# Fitting a minibinder to a DUF559 domain

A binder at this site faces two kinds of chemistry. The edge of a β-strand offers backbone groups that need hydrogen-bond partners, while the neighboring helices offer hydrophobic side chains that need covering. One small fold has to satisfy both at once.

The target is a DUF559 domain-containing protein from candidate-phyla bacteria, and the sequence may be just one domain of it: MYHRIITNANDGHKCDSISEAIIDNWLSKNKIPHERNKSYPNSKHLADWILPEKNIFVEYFGLARDSKRYDETIKLKRNICRKSGIKLIEIYPENVYPVLSLDKILKRA

The starting design is an 81-residue minibinder: QSEFEEKERLAKELLKEGENKKVHKKGNLVFIQFTVKGDSFILAYDPDKNKLLAILIYPADEDPSPFFDYFIALIESLLKQ

Predicted complex (target, then binder):
């Protein structure tokens, strides 16, 4: 189904999906400093979040395994982070729905 | 942030004009479904906080039923965070 969702995270960050708002609120609730939509090094691609005190990029890959083009972009982002010494934390739909399971992924960050 | 507030204002105005209004309740949450011309809307509302949580927009000729349980579950999860 084609659709559009408009919502906000509790910290006032604009989010393009409910899953991103859930993750943003989780970060705020756990008092993890975060910023939205920062550029990858030497690229026009944006990271969903950066954890600035730790130089960590966080991505919600909500369309993973939906298209070849999307999956190639995931591989590109991994490669940029590897080459730049940036830790990339990848969050997938299974980490958000039907049960939110971010502790293992984000609390060790 | 003013963009969501502007969209919230527009959604309330569109609700006044909406056709085929349906109200669904899940726990404390209220989901208001309606159609304006070729677009259908579902407003996810928390009446305890008097707050609009999300606006779902989809084509009026589509059936949201397969998506609706997923949408509700995500809104419930959003509130827990």
């Amino acid at each position: 189904m084609y659709h559009r969702i408009i919502t906000n995270a509790n910290d006032g960050h604009k989010c393009d999906s409910i899953s991103e708002a859930i993750i943003d609120n989780w970060l705020s609730k756990n008092k993890i400093p975060h910023e939205r939509n920062k550029s990858y090094p030497n690229s026009k691609h944006l990271a969903d979040w950066i954890l600035p005190e730790k130089n960590i990029f966080v991505e919600y890959f909500g369309l993973a395994r939906d298209s070849k083009r999307y999956d190639e972009t995931i591989k590109l982002k991994r490669n940029i982070c590897r080459k730049s010494g940036i830790k990339l934390i990848e969050i997938y739909p299974e980490n958000v729905y039907p049960v939110l399971s971010l502790d293992k992924i984000l609390k060790r960050a | 942030q003013s963009e969501f507030e502007e969209k919230e204002r527009l959604a309330k105005e569109l609700l006044k004009e909406g056709e085929n209004k349906k109200v669904h309740k899940k726990g404390n949450l209220v989901f208001i479904q309606f159609t304006v011309k070729g677009d259908s809307f579902i407003l996810a509302y928390d009446p305890d906080k008097n707050k609009l949580l999300a606006i779902l927009i989809y084509p009026a000729d589509e059936d949201p039923s397969p998506f609706f349980d997923y949408f509700i579950a995500l809104i419930e999860s959003l509130l827990k965070q």

Every structure and outcome here is a prediction, with no binding measurement behind it.

At the outset, binder strand 4 runs alongside the target's first strand, with backbone hydrogen bonds from Ile55 to target Ile6 and from Ile57 to target Arg4. Binder helix 2 covers target Ile18, Ile22 and Tyr97, and helix 1 reaches target Ile6 and Lys14. Each mutant carries one change to the binder and is compared with the reference, the leading design at that point, which is initially the starting design.

## Q81Y

Q: What happens when Gln81, the binder's C-terminal residue, becomes an aromatic tyrosine?

A: Predicted affinity falls. Tyr81 keeps the glutamine's contacts with target Asn25 and Leu100 and adds Trp26. Far away, however, binder Glu3 trades its salt bridge with target Lys14 for one with Arg4, and binder Tyr58 leaves target Met1. The larger ring may gain its local contact by shifting the rest of the binder.

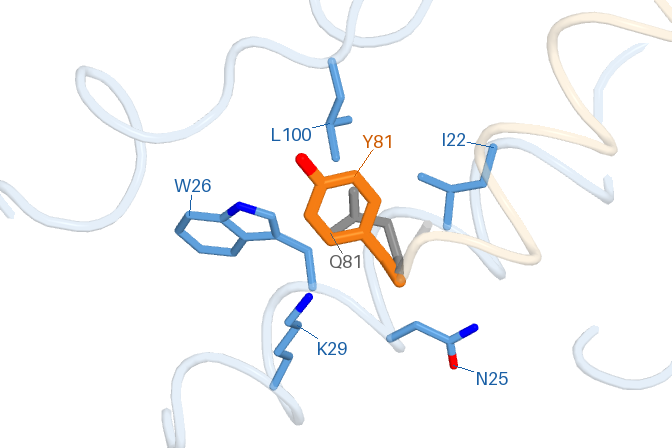
Q81Y near target Asn25, Trp26 and Leu100, with the old side chain in gray, the new one in orange and target residues in blue. Dashes in these pictures mark polar contacts in a single prediction; the text follows the consensus of the predictions, so the two can differ.

## L74I

Q: Can isoleucine stand in for its isomer, Leu74, in helix 2?

A: The mutant is far less likely to bind, by the model. Leu74 nestles among target Ile18, Ile22 and Tyr97, whereas the isoleucine version cannot be placed reliably. Isoleucine branches next to the backbone, so the same atoms make a different shape, which probably fits this patch poorly.

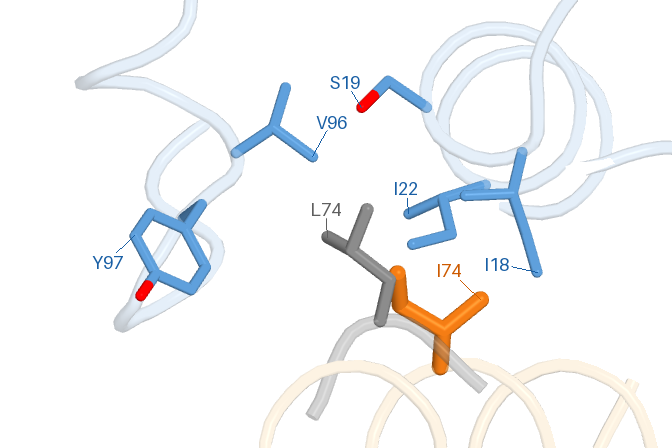
L74I with target Ile18, Ile22 and Tyr97.

## L56F

Q: How does a phenylalanine fare in place of Leu56, on strand 4?

A: It scores below the reference. Both side chains lie against target His3 and Ile5, so the ring finds no new partner. Binder Glu62 gains a hydrogen bond to target His3, but binder Tyr58 loses target Met1. The extra bulk may be nudging its neighbors aside.

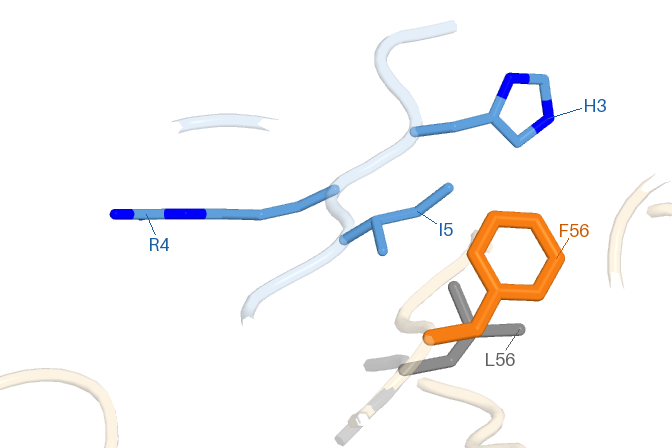
L56F beside target His3, Arg4 and Ile5.

## P64A

Q: What does alanine do in place of Pro64, in the loop before helix 2?

A: The change is predicted to be harmful. Pro64 only grazes target Met1, and alanine has no lasting partner on the target. Binder Tyr58 also loses Met1, and binder Glu3 parts from target Lys14. Proline restricts the backbone, so its value may lie in holding the loop's shape.

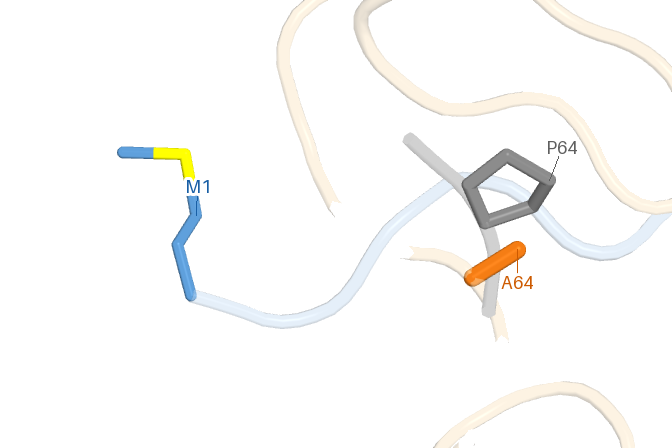
P64A near target Met1.

## Y58R

Q: Suppose Tyr58, on strand 4, gives way to a positively charged arginine?

A: Binding becomes less likely, by the model. The tyrosine rests against target Met1 and His3, while arginine merely brushes Met1 and Tyr2. Binder Gln81 gains hydrogen bonds to target Asn25 and the Ile22 backbone, but helix 1 loses the Glu3 salt bridge to target Lys14 and the Phe4 contact with target Ile6. A flexible chain seems a poor substitute for the flat ring.

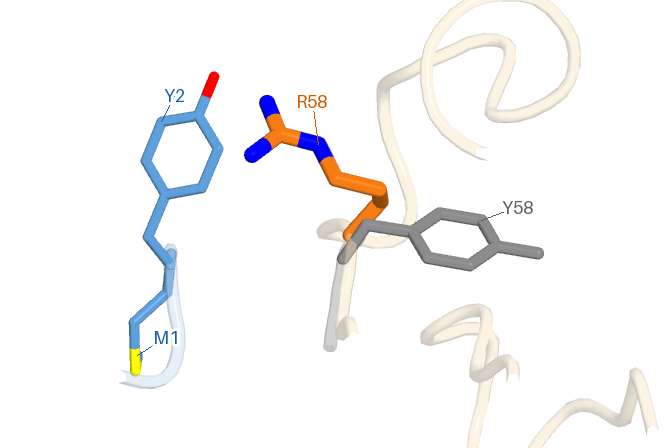
Y58R with target Met1 and Tyr2, the old binder laid onto the new pose.

## F67Y

Q: What comes of adding a hydroxyl to Phe67, in helix 2?

A: Predicted affinity drops. Phe67 lies against target Met1 and His3, and with tyrosine the model settles on no dependable arrangement. A hydroxyl needs both room and a hydrogen-bond partner, and it may lack either here.

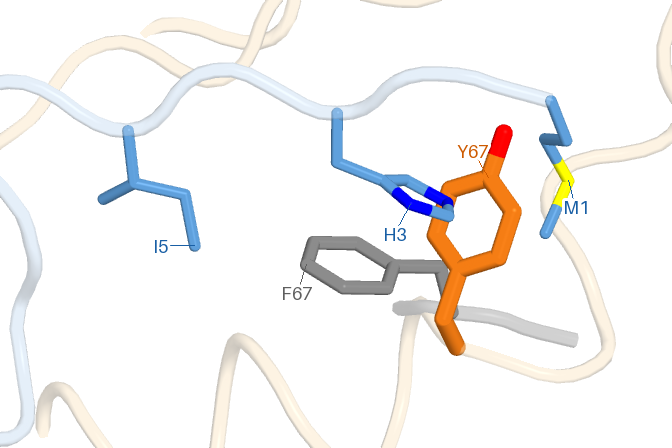
F67Y among target Met1, His3 and Ile5.

## L74F

Q: How does the larger phenylalanine do in place of Leu74?

A: It scores far below the reference. Leucine's fit against target Ile18, Ile22 and Tyr97 again gives way to an uncertain complex. Isoleucine and phenylalanine are both hydrophobic, so the likely requirement is leucine's particular size and branching.

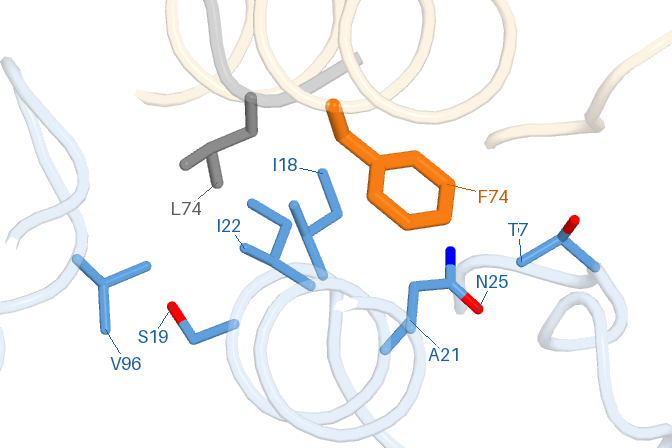
L74F with target Ile18, Ala21, Ile22 and Val96.

## P64D

Q: And if the loop's Pro64 becomes a negatively charged aspartate?

A: This mutant is less likely to bind, by the model. Aspartate does not keep proline's light touch on target Met1. Binder Glu3 gains a salt bridge to target Arg4, but binder Tyr58 loses Met1, as it does with alanine. That a neutral and a charged replacement share this loss suggests that the missing proline ring is the cause.

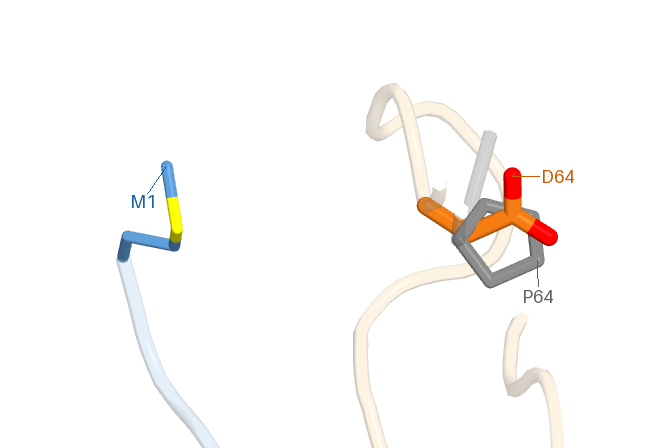
P64D near target Met1.

## Q81N

Q: What is the effect of shortening the terminal Gln81 to asparagine?

A: The shorter amide is predicted to be harmful. Glutamine reaches target Asn25 and Leu100, but the asparagine mutant has no trustworthy placement from which to read contacts. Taken with the tyrosine result, this hints that glutamine's length and flexibility suit the spot.

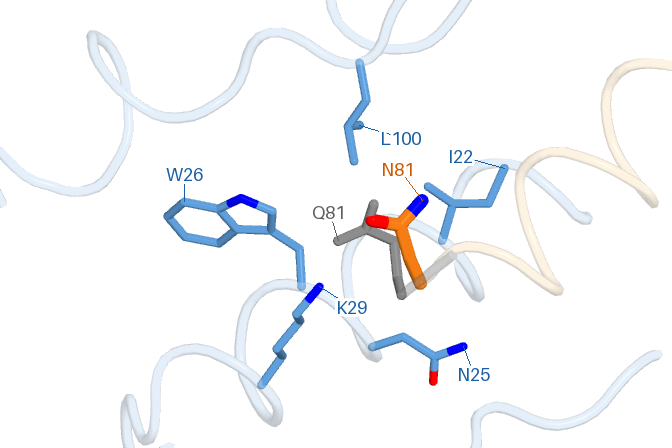
Q81N near target Asn25, Lys29 and Leu100.

## I57L

Q: Is leucine interchangeable with Ile57, on strand 4?

A: No, predicted affinity falls sharply. Ile57 pairs through its backbone with target Arg4, and the leucine mutant yields no convincing complex. Leucine has the same backbone groups, so the side chain must matter some other way. β-branched residues favor strands, and isoleucine may hold this one in shape for pairing.

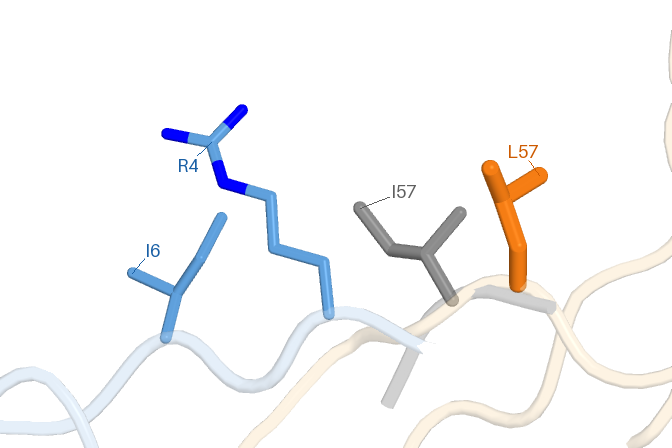
I57L beside target Arg4 and Ile6, the mutant laid onto the earlier design's pose.

## I75G

Q: What follows when glycine replaces Ile75, in helix 2?

A: The change is predicted to be very harmful. Ile75 helps cover target Ile18, and without it the model cannot position the binder with any certainty. Glycine removes a large hydrophobic side chain and makes the helix more flexible, and either could contribute.

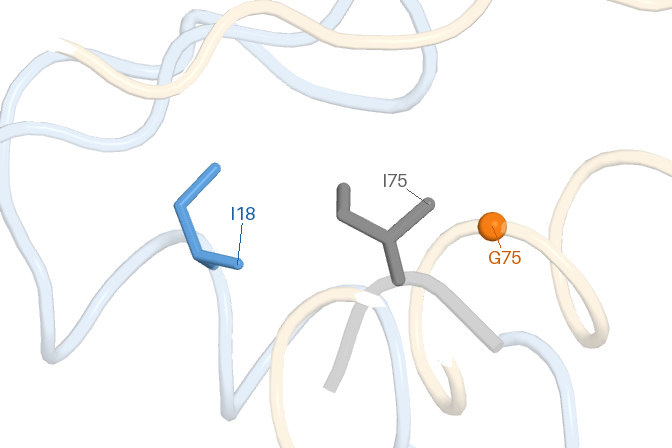
I75G with target Ile18.

## Y58Q

Q: How does an uncharged glutamine serve in place of Tyr58?

A: The mutant scores below the reference. Glutamine keeps the contact with target His3 but loses Met1, and binder Glu3 again separates from target Lys14. Since arginine also gives up close contact with Met1, the common problem appears to be the loss of the broad aromatic surface.

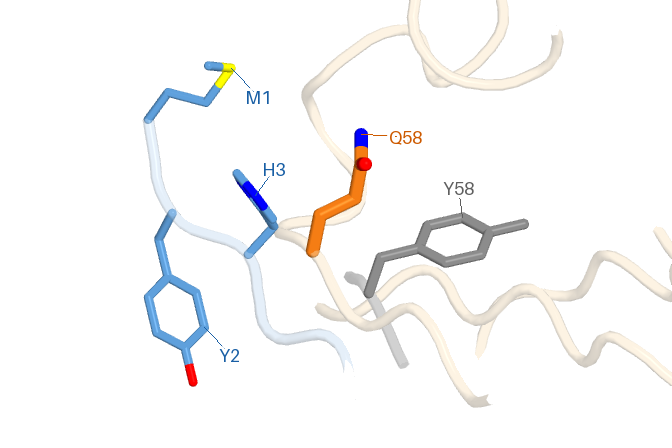
Y58Q with target Met1, Tyr2 and His3.

## L78M

Q: What if Leu78, near the end of helix 2, becomes an unbranched methionine?

A: The mutant is far more likely to bind, by the model, and it becomes the reference. Leucine touches target Ile18, Ala21 and Ile22, while methionine keeps only the isoleucines. The hydrogen bond from binder Lys80 to target Lys29 also disappears, so the contacts alone do not explain the gain. Perhaps the pliable side chain molds itself to the isoleucines and lets the helix sit more comfortably.

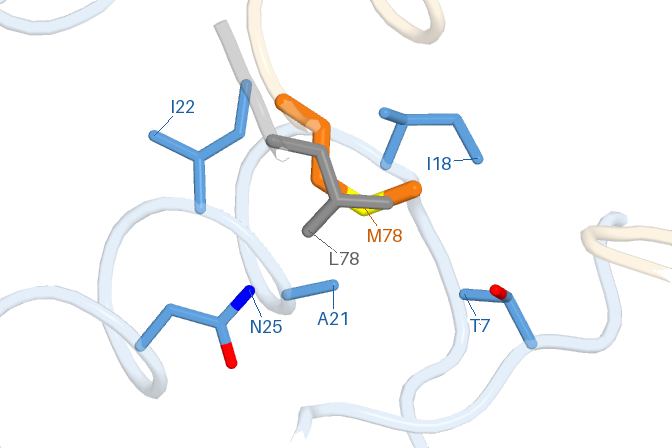
L78M with target Ile18, Ala21 and Ile22.

## K51R

Q: Does it matter whether Lys51, on strand 4, is lysine or arginine?

A: It does, as the arginine mutant scores far below the new reference. Lys51 has no persistent contact with the target, yet the change leaves the complex poorly defined. The positive charge is preserved, and the contacts offer no explanation.

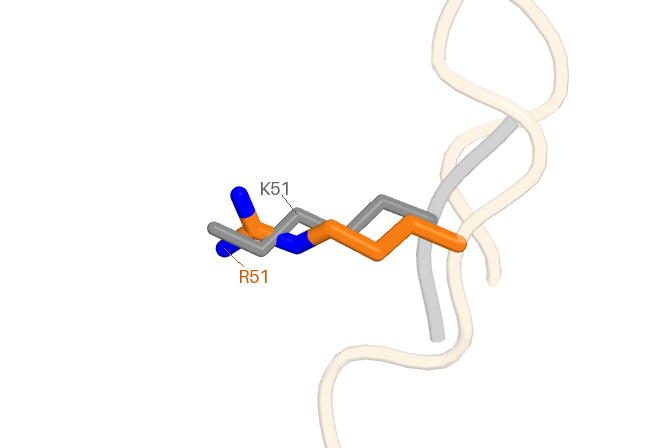
K51R, with no target residue close enough to be drawn.

## A73G

Q: What does removing the methyl group of Ala73 do in helix 2?

A: Predicted affinity rises, and this mutant, which also carries Met78, becomes the reference. Alanine sits against target Tyr97, whereas glycine hardly reaches it. Elsewhere, binder Phe4 moves from target Ile6 and Thr7 toward Gly12, and binder Ile57 gains target Ile6. Binder Lys7 picks up target Thr7 and no longer lies near the like charge of target Arg4. Glycine usually destabilizes a helix, but here the extra room may let the binder settle into a better position.

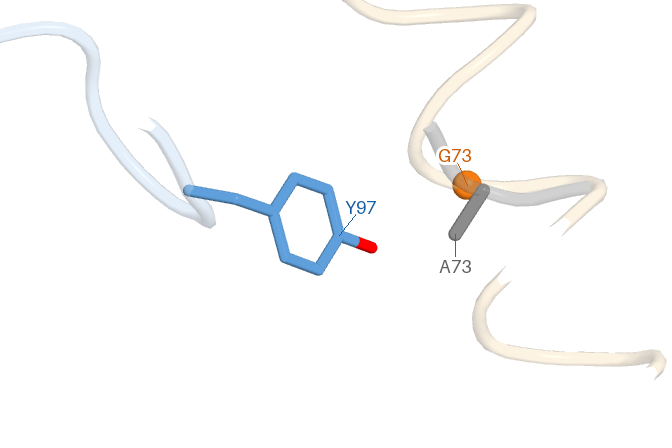
A73G next to target Tyr97.

## P59D

Q: How does aspartate fare in place of Pro59, at the end of strand 4?

A: It is predicted to be harmful. Proline skims target Tyr2, and aspartate keeps no regular contact with the target. Distant interactions go too: binder Phe4 with target Gly12, binder Lys7 with target Thr7, and a hydrogen bond from binder Gln81 to target Lys29. As with Pro64, the ring may matter chiefly by fixing the backbone.

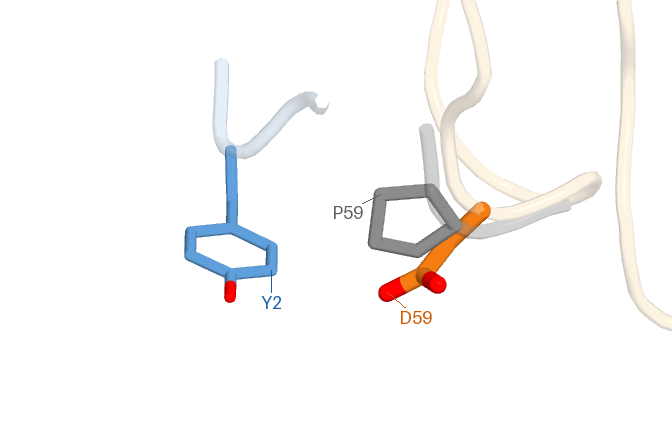
P59D near target Tyr2.

## K51R revisited

Q: How does arginine do in place of Lys51 with Gly73 present?

A: Predicted affinity again falls steeply. Lysine still has no stable partner on the target, and the arginine mutant again lacks a credible placement. The penalty holds in both backgrounds, though its cause remains unclear.

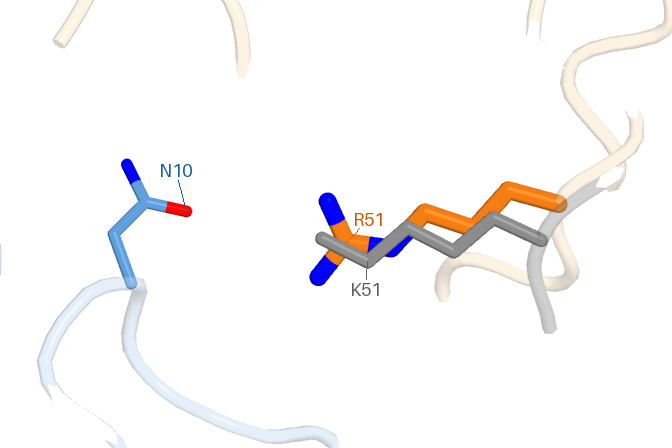
K51R with target Asn10.

## The resulting design

The best design overall carries L78M and A73G. It scores far above the start, and its interface is predicted with confidence.

Its sequence is: QSEFEEKERLAKELLKEGENKKVHKKGNLVFIQFTVKGDSFILAYDPDKNKLLAILIYPADEDPSPFFDYFIGLIESMLKQ

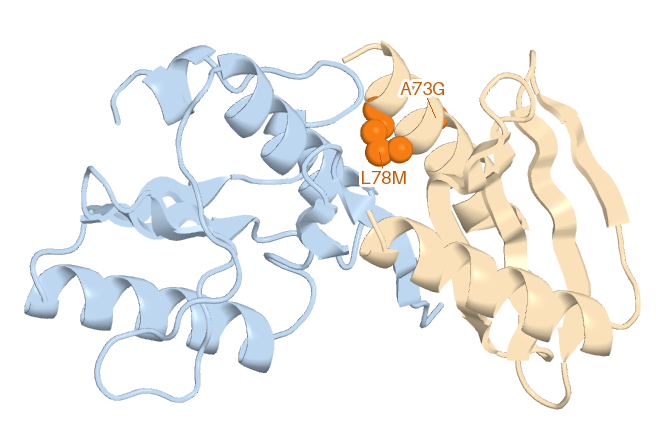
The whole final complex, with the target in pale blue, the binder in pale orange and the side chains that differ from the start as orange spheres.

## What this target wants from a binder

Along the target's strand edge, the predictions favor backbone pairing from binder Ile55 and Ile57, supported by a hydrogen bond from Leu53 to target Thr7. Position 57 does better with β-branched isoleucine than with leucine. Around target Met1, His3 and Ile5, the preferred binder side chains are leucine at 56, an aromatic tyrosine at 58 and phenylalanine, without a hydroxyl, at 67.

Over target Ile18, Ile22 and Tyr97, the predictions favor hydrophobic side chains of the appropriate shape: leucine at binder position 74, a substantial residue such as isoleucine at 75 and flexible methionine at 78. Binder Tyr70 and Phe71 also cover this surface, though neither is varied here. At the rim, glycine is preferred to alanine at 73, and glutamine to tyrosine or asparagine at 81.

The predictions argue against extra bulk at binder positions 56 and 74, polar replacements for Tyr58, removal of Pro59 or Pro64, and arginine at 51. Even an isomer swap can carry a large predicted cost, and an added contact is no guarantee of a gain. What the model seems to favor is side-chain shapes that let the strand and the helix sit against the target together.